# Side-chain chemistry at the interface of a minibinder and ribosomal protein uS17

The site considered here, on the bacterial small ribosomal subunit protein uS17, posed a problem of mixed chemistry. Its strands and loops placed aliphatic and aromatic side chains among lysines, arginines and histidines, so a binder had to cover nonpolar surface while accommodating the polar groups beside it. All structures and binding outcomes below were predicted computationally, and none was measured by experiment.

Target sequence: MAEEASNSTRNKRKDLTGVVTSRSGDKSVKVTFFYKIAHPAYRKEVKRKTVVHVHDEKNECGVGDKVEIMETRPLSKLKRWRIVRILEKAPTVGV

Starting minibinder, 65 residues: SPQEEFLEQIRDFIEIIQDLVQQLQAQAAAAAGDPEAAQEFQEEIRENQANIRELEELLREEEAQ

In silico complex, binder last:
Amino acid sequence: MAEEASNSTRNKRKDLTGVVTSRSGDKSVKVTFFYKIAHPAYRKEVKRKTVVHVHDEKNECGVGDKVEIMETRPLSKLKRWRIVRILEKAPTVGV
Amino acid sequence: SPQEEFLEQIRDFIEIIQDLVQQLQAQAAAAAGDPEAAQEFQEEIRENQANIRELEELLREEEAQ
Repeated sequence: MAEEASNSTRNKRKDLTGVVTSRSGDKSVKVTFFYKIAHPAYRKEVKRKTVVHVHDEKNECGVGDKVEIMETRPLSKLKRWRIVRILEKAPTVGV
Repeated sequence: SPQEEFLEQIRDFIEIIQDLVQQLQAQAAAAAGDPEAAQEFQEEIRENQANIRELEELLREEEAQ
């Protein structure tokens, strides 16, 4: 049927996950996401982290929360990332 | 194929990090009146540019095989 056609090769979904590492101001947070790229046949891998400045409209994120962020490419040139949802709240002790 | 997915993932991350650098450059320019803030943004820019260079090198190595 259309399974191969529905396997979109590049949906360009720029949904990233990371951890809130600090609050940088009103409605602004720093989110660190980690990426690991490992070669499927070799023992090569690249591990890095990147800090992203993210808009938190409702000021709902706390330091240590695991969050999903999304690029807002069409509209804003001041910040291109915003909080989509909080995936996991930080443990009560991890503040 | 697994190799094509690996190369595509590298290209996707390069694009993401390039976009982050542009945002950081705009933020550094907006913070010209606050030298400490501008310095922090410049440090983040340098780190991300180094990440881009490492990913570009990895991409070239894989394409040469």

The binder met the target with two helices, the first contributing mostly nonpolar packing and the second mostly hydrogen bonds and salt bridges. Each step altered the running best and was compared with it.

## The first helix and the target's loops

The first step, F6Y, was predicted to make a far better binder than the starting design. Near the beginning of the first helix, tyrosine lay against target I37, A38, H39 and P40, just as phenylalanine had. Farther along, binder Q23 gained a hydrogen bond to the backbone of target R80, while binder D19 lost its salt bridge to that arginine. The hydroxyl may have suited a partly exposed site, although the local contacts did not explain so large a gain. F6Y was carried forward.

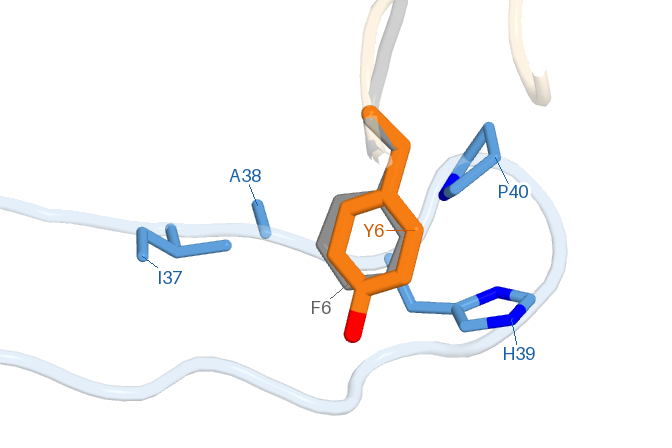
F6Y beside target I37, A38, H39 and P40, with the old side chain gray, the new one orange and the target residues blue. Here and below, any dashes link polar atoms that lie close in one sampled model; the text follows the consensus of the predictions, so the two can differ.

Put simply, Q23H was predicted to make the binder hold the target far less tightly. This first-helix glutamine had hydrogen-bonded to the backbone of target H53, L78 and R80, whereas the histidine variant could not be placed reliably. A rigid ring probably could not reproduce the reach of the flexible amide.

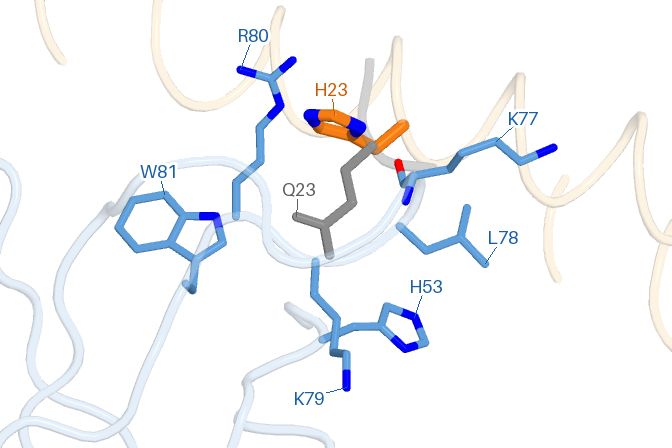
Q23H among target H53, L78, K79 and R80.

After E5R+Q9R+L20I, the binder was predicted to bind more tightly. In the first helix, position 5 still had no stable partner, and position 9 still only grazed target K36 and I37. Isoleucine at 20 covered target V52 and W81, as leucine had. The contacts offered no clear explanation, and no single change could be credited. All three entered the running best.

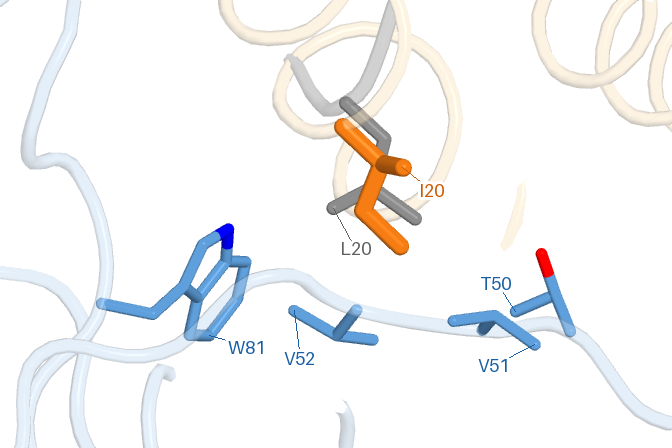
L20I with target T50, V51, V52 and W81.

## Polar contacts along both helices

When P2M+E15P+E54K was applied, binding was expected to weaken greatly. Methionine kept the contact of position 2 with target P40. Proline at 15 gave up a glancing contact with target K14 and, lacking an amide hydrogen, may have disturbed the first helix. In the second helix, lysine at 54 replaced a salt bridge to target R48 with a like charge. Either of the latter changes could have been costly.

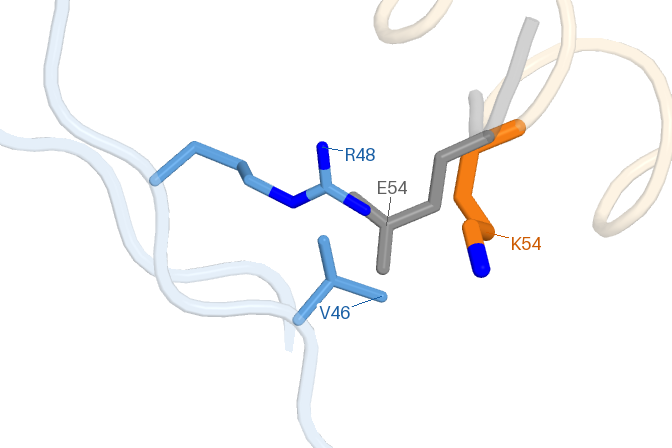
E54K next to target V46 and R48.

With Q23E+L24D+A26V introduced, the predicted affinity fell. Glutamate at 23 still rested on target R80 but lost the hydrogen bonds to the H53 and R80 backbone, consistent with a carboxylate's inability to donate them. Position 24 remained marginal to target H53, and valine at 26 lost alanine's packing against target K77 and L78. These effects could not be separated.

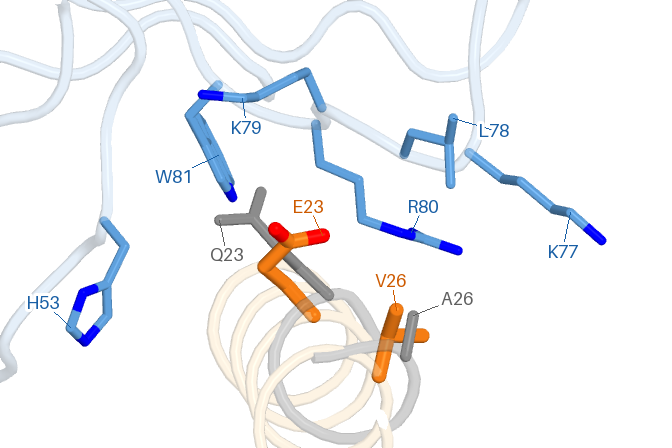
Q23E and A26V with target H53, K77, L78 and R80.

E44S was expected to give a far poorer binder than the running best. The second-helix glutamate had hydrogen-bonded to target H53, which serine scarcely reached. Binder Q23 also lost its contacts with target L78 and the R80 backbone, suggesting that the glutamate helped to seat the neighboring helix as well.

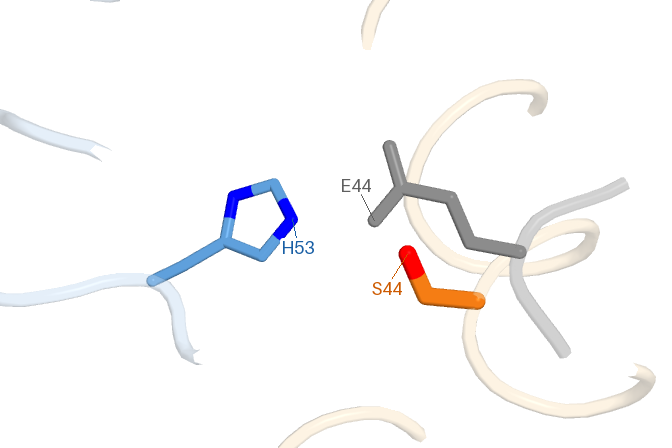
E44S opposite target H53.

E44M, put simply, loosened the modelled hold on the target considerably. Methionine settled against target V51 instead of bonding to H53, and binder Q23 lost the same contacts as with serine. Since neither a short polar residue nor a long nonpolar one sufficed, the position appeared to need both reach and a hydrogen-bonding tip.

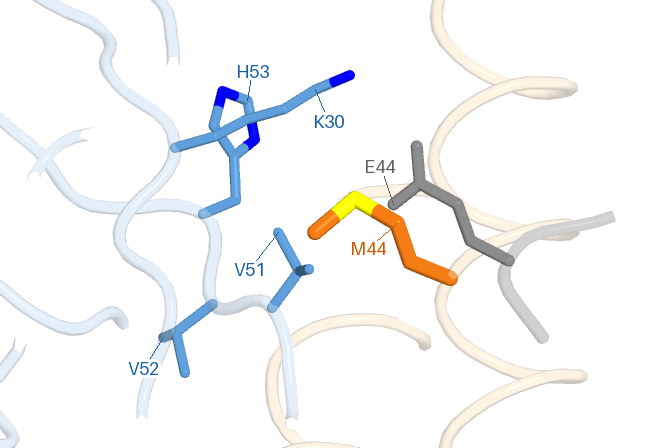
E44M with target K30, V51, V52 and H53.

After I10L+Q23H+N51G, the binder was predicted to bind far more loosely. Leucine at 10 preserved packing against target I37. Histidine at 23 hydrogen-bonded to target R80 but lacked glutamine's bonds to the backbone. Glycine at 51 replaced a residue only lightly engaged with the target, though it may have destabilized the second helix. Q23H was the leading suspect, having been damaging alone.

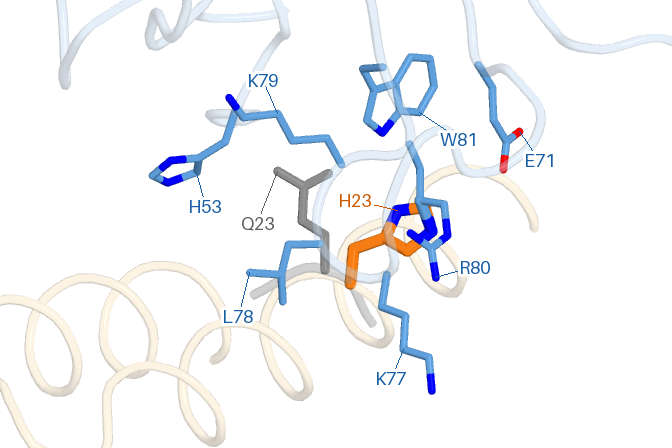
Q23H with target H53, L78, R80 and W81.

When I17K was applied, the association was predicted to weaken. Lysine, midway along the first helix, retained isoleucine's contact with target Y35 and formed a hydrogen bond to target T50, while binder N48 lost its own bond to that threonine. The new bond thus seemed merely an exchange, probably made at the cost of partly burying a charge.

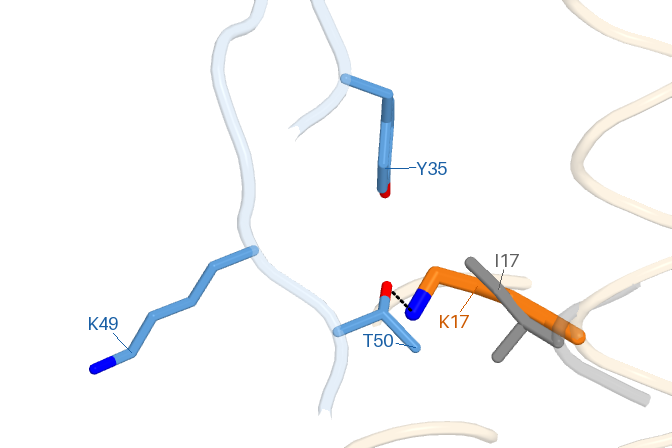
I17K near target Y35, K49 and T50.

## The binder's ends and the loop around target H39

With E8G+L58A+E62K introduced, the computed affinity fell sharply. Position 8 had no persistent contact in either form, although glycine may have loosened the first helix. Near the end of the second, alanine at 58 lost light contacts with target K44 and V46, and lysine at 62 lost glutamate's hydrogen bond and packing with target H39. Binder P2 and Y6 also drew away from target P40, suggesting that the changes together unsettled this end of the interface.

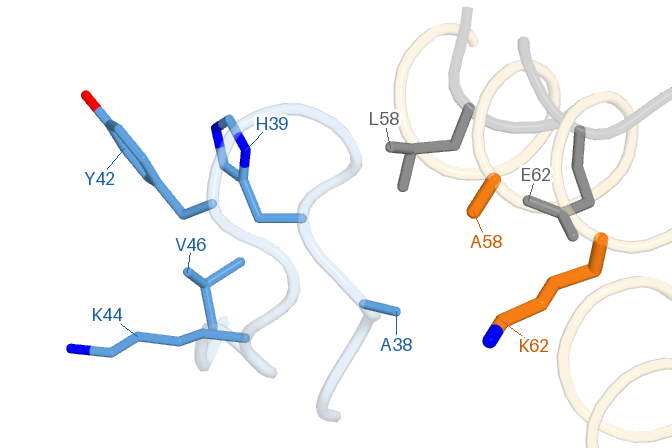
L58A and E62K with target H39, Y42, K44 and V46.

P2W was predicted to produce a poorer binder than the running best. Tryptophan lay against target P40, as proline had, and its larger surface found no additional partner. The contacts left the decline unexplained, although proline may have been better suited to starting the helix.

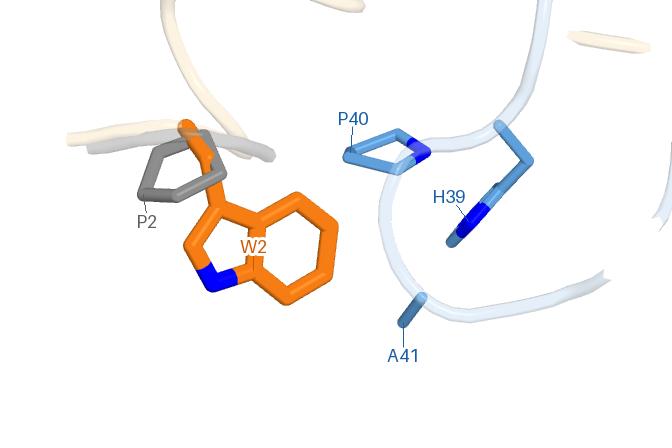
P2W beside target H39, P40 and A41.

In short, D19T+E44R+E62L was predicted to make the binder adhere far less tightly. Binder D19 had lain against the like-charged target E71, while binder E44 and E62 had hydrogen-bonded to target H53 and H39, respectively. The variant had no dependable binding mode from which to read new contacts. Losing E44 was a plausible cause, given the earlier single changes there, but the other two may have contributed.

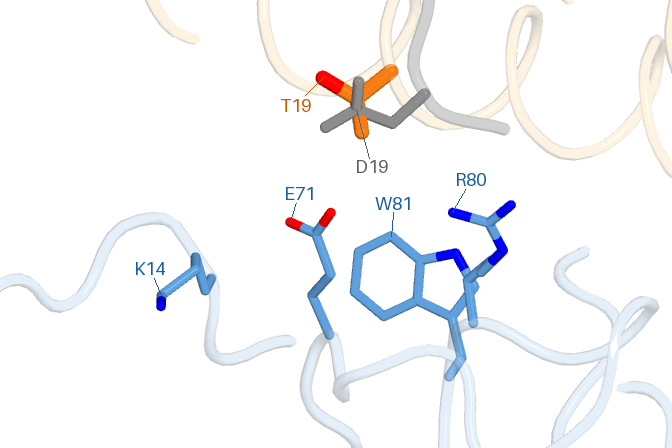
D19T with target K14, E71, R80 and W81.

After Y6W, the binder was expected to bind much more loosely. Tryptophan covered the same target stretch as tyrosine, I37 to P40, but binder E62 lost its hydrogen bond to target H39. The bulkier indole may have crowded a loop against which both ends of the binder had to fit.

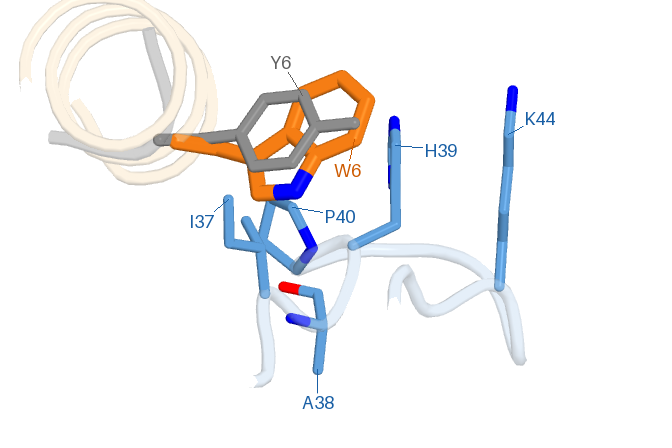
Y6W against target I37, A38, H39 and P40.

## The strand surface and its charged borders

When F13V was applied, binding was expected to strengthen. Phenylalanine in the first helix had spanned target F33, Y35 and I37, whereas valine touched only Y35. However, binder R9 now packed against target I37, and binder I16 against target F33. The smaller side chain may have let its neighbors settle closer to the strand, outweighing both its own lost contacts and that of binder F41 with target H53. F13V joined the running best.

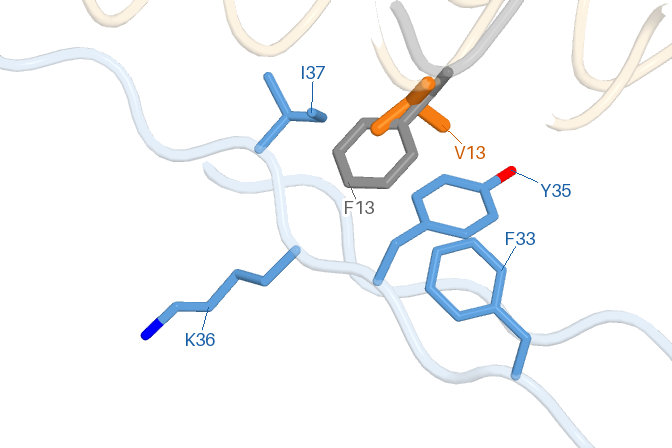
F13V over target F33, Y35 and I37.

With I10L introduced, the predicted affinity held roughly steady. Leucine met target I37 as isoleucine had, and added packing of binder V13 against target I37 and binder E54 against target V46 brought no evident benefit. The position apparently tolerated either isomer, and the running best kept isoleucine.

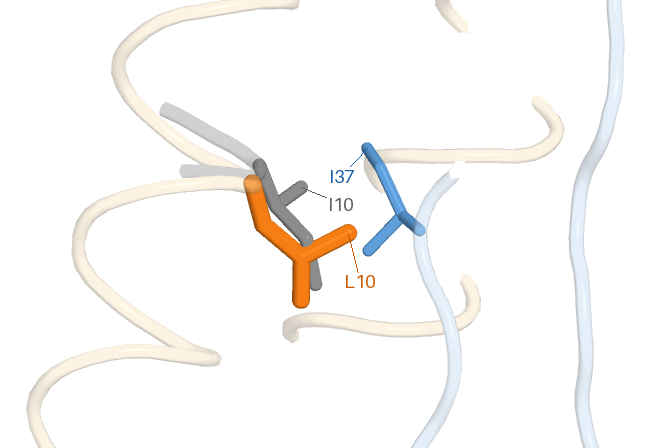
I10L beside target I37.

E54R was predicted to yield a far poorer binder than the running best. The salt bridge from the second helix to target R48 gave way to closely spaced positive charges. Because this reversal came alone, it supported the inference that lysine at the same position had contributed to the earlier decline.

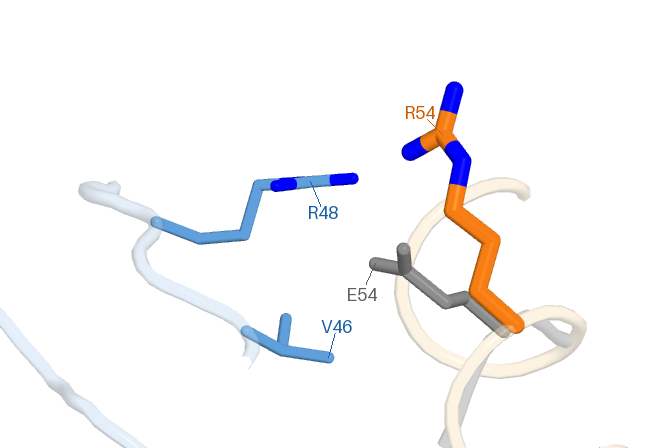
E54R with target V46 and R48.

Put plainly, Q23R made the modelled binder hold the target far less tightly. Glutamine had bonded to the backbone of target H53 and R80, and with arginine no trustworthy arrangement of the complex emerged. Its length and its charge near target K79 and R80 may both have hurt, but the other replacements pointed to a more general need for glutamine's amide.

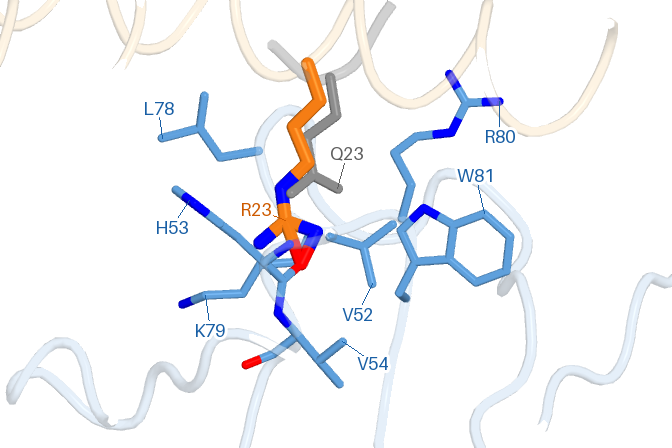
Q23R among target H53, L78, K79 and R80.

After E8R+D19S+N48D, the binder was expected to bind about as before. Position 8 still lacked a stable partner. Serine at 19 exchanged a like-charge approach to target E71 for a hydrogen bond, and aspartate at 48 preserved asparagine's bond to target T50. The apparent relief of repulsion was either minor or offset by the other changes, and the set was not retained.

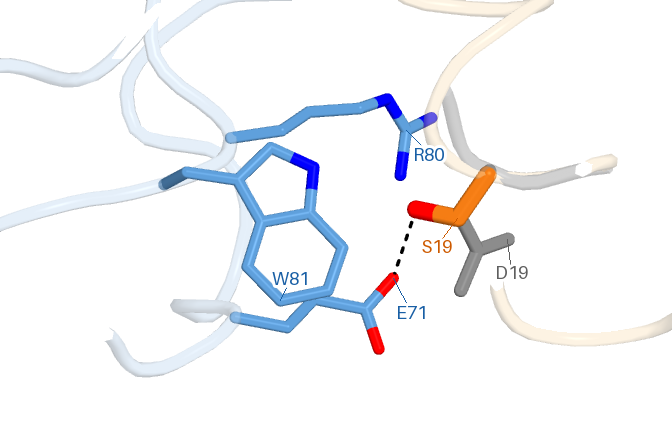
D19S with target E71, R80 and W81.

## What the target favored in a binder

The best design overall carried E5R+F6Y+Q9R+F13V+L20I. It was predicted to bind far better than the starting design, and its interface was modelled with confidence.

Final sequence: SPQERYLERIRDVIEIIQDIVQQLQAQAAAAAGDPEAAQEFQEEIRENQANIRELEELLREEEAQ

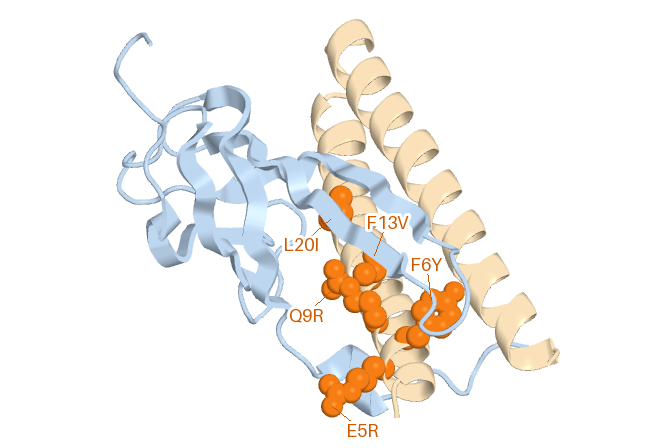
The final complex, with the target pale blue, the binder pale orange and the side chains that differ from the start shown as orange spheres.

On the binder's first helix, the predictions favored fit over bulk. Position 6 did best with tyrosine, rather than phenylalanine or tryptophan, against target I37 to P40, and position 13 did better with valine than phenylalanine against target Y35. Aliphatic residues completed this face: isoleucine or leucine at 10 against target I37, and isoleucines at 16, 17 and 20 over target F33, Y35, V52 and W81.

The favored polar contacts were specific. Binder position 23 called for glutamine to engage the backbone of target H53 and R80, position 44 for glutamate to reach target H53, and position 54 for a negative charge opposite target R48. Binder E61 and E62 paired with target K44 and H39, although neither was varied alone.

The predictions argued against replacing binder Q23 or E44, placing positive charge at 17 or 54, and putting tryptophan at 2 or 6. Proline or glycine within a helix also appeared unfavorable, though only in combined changes. A new hydrogen bond or a larger side chain did not by itself improve predicted binding, and each was best judged together with its effect on neighboring contacts.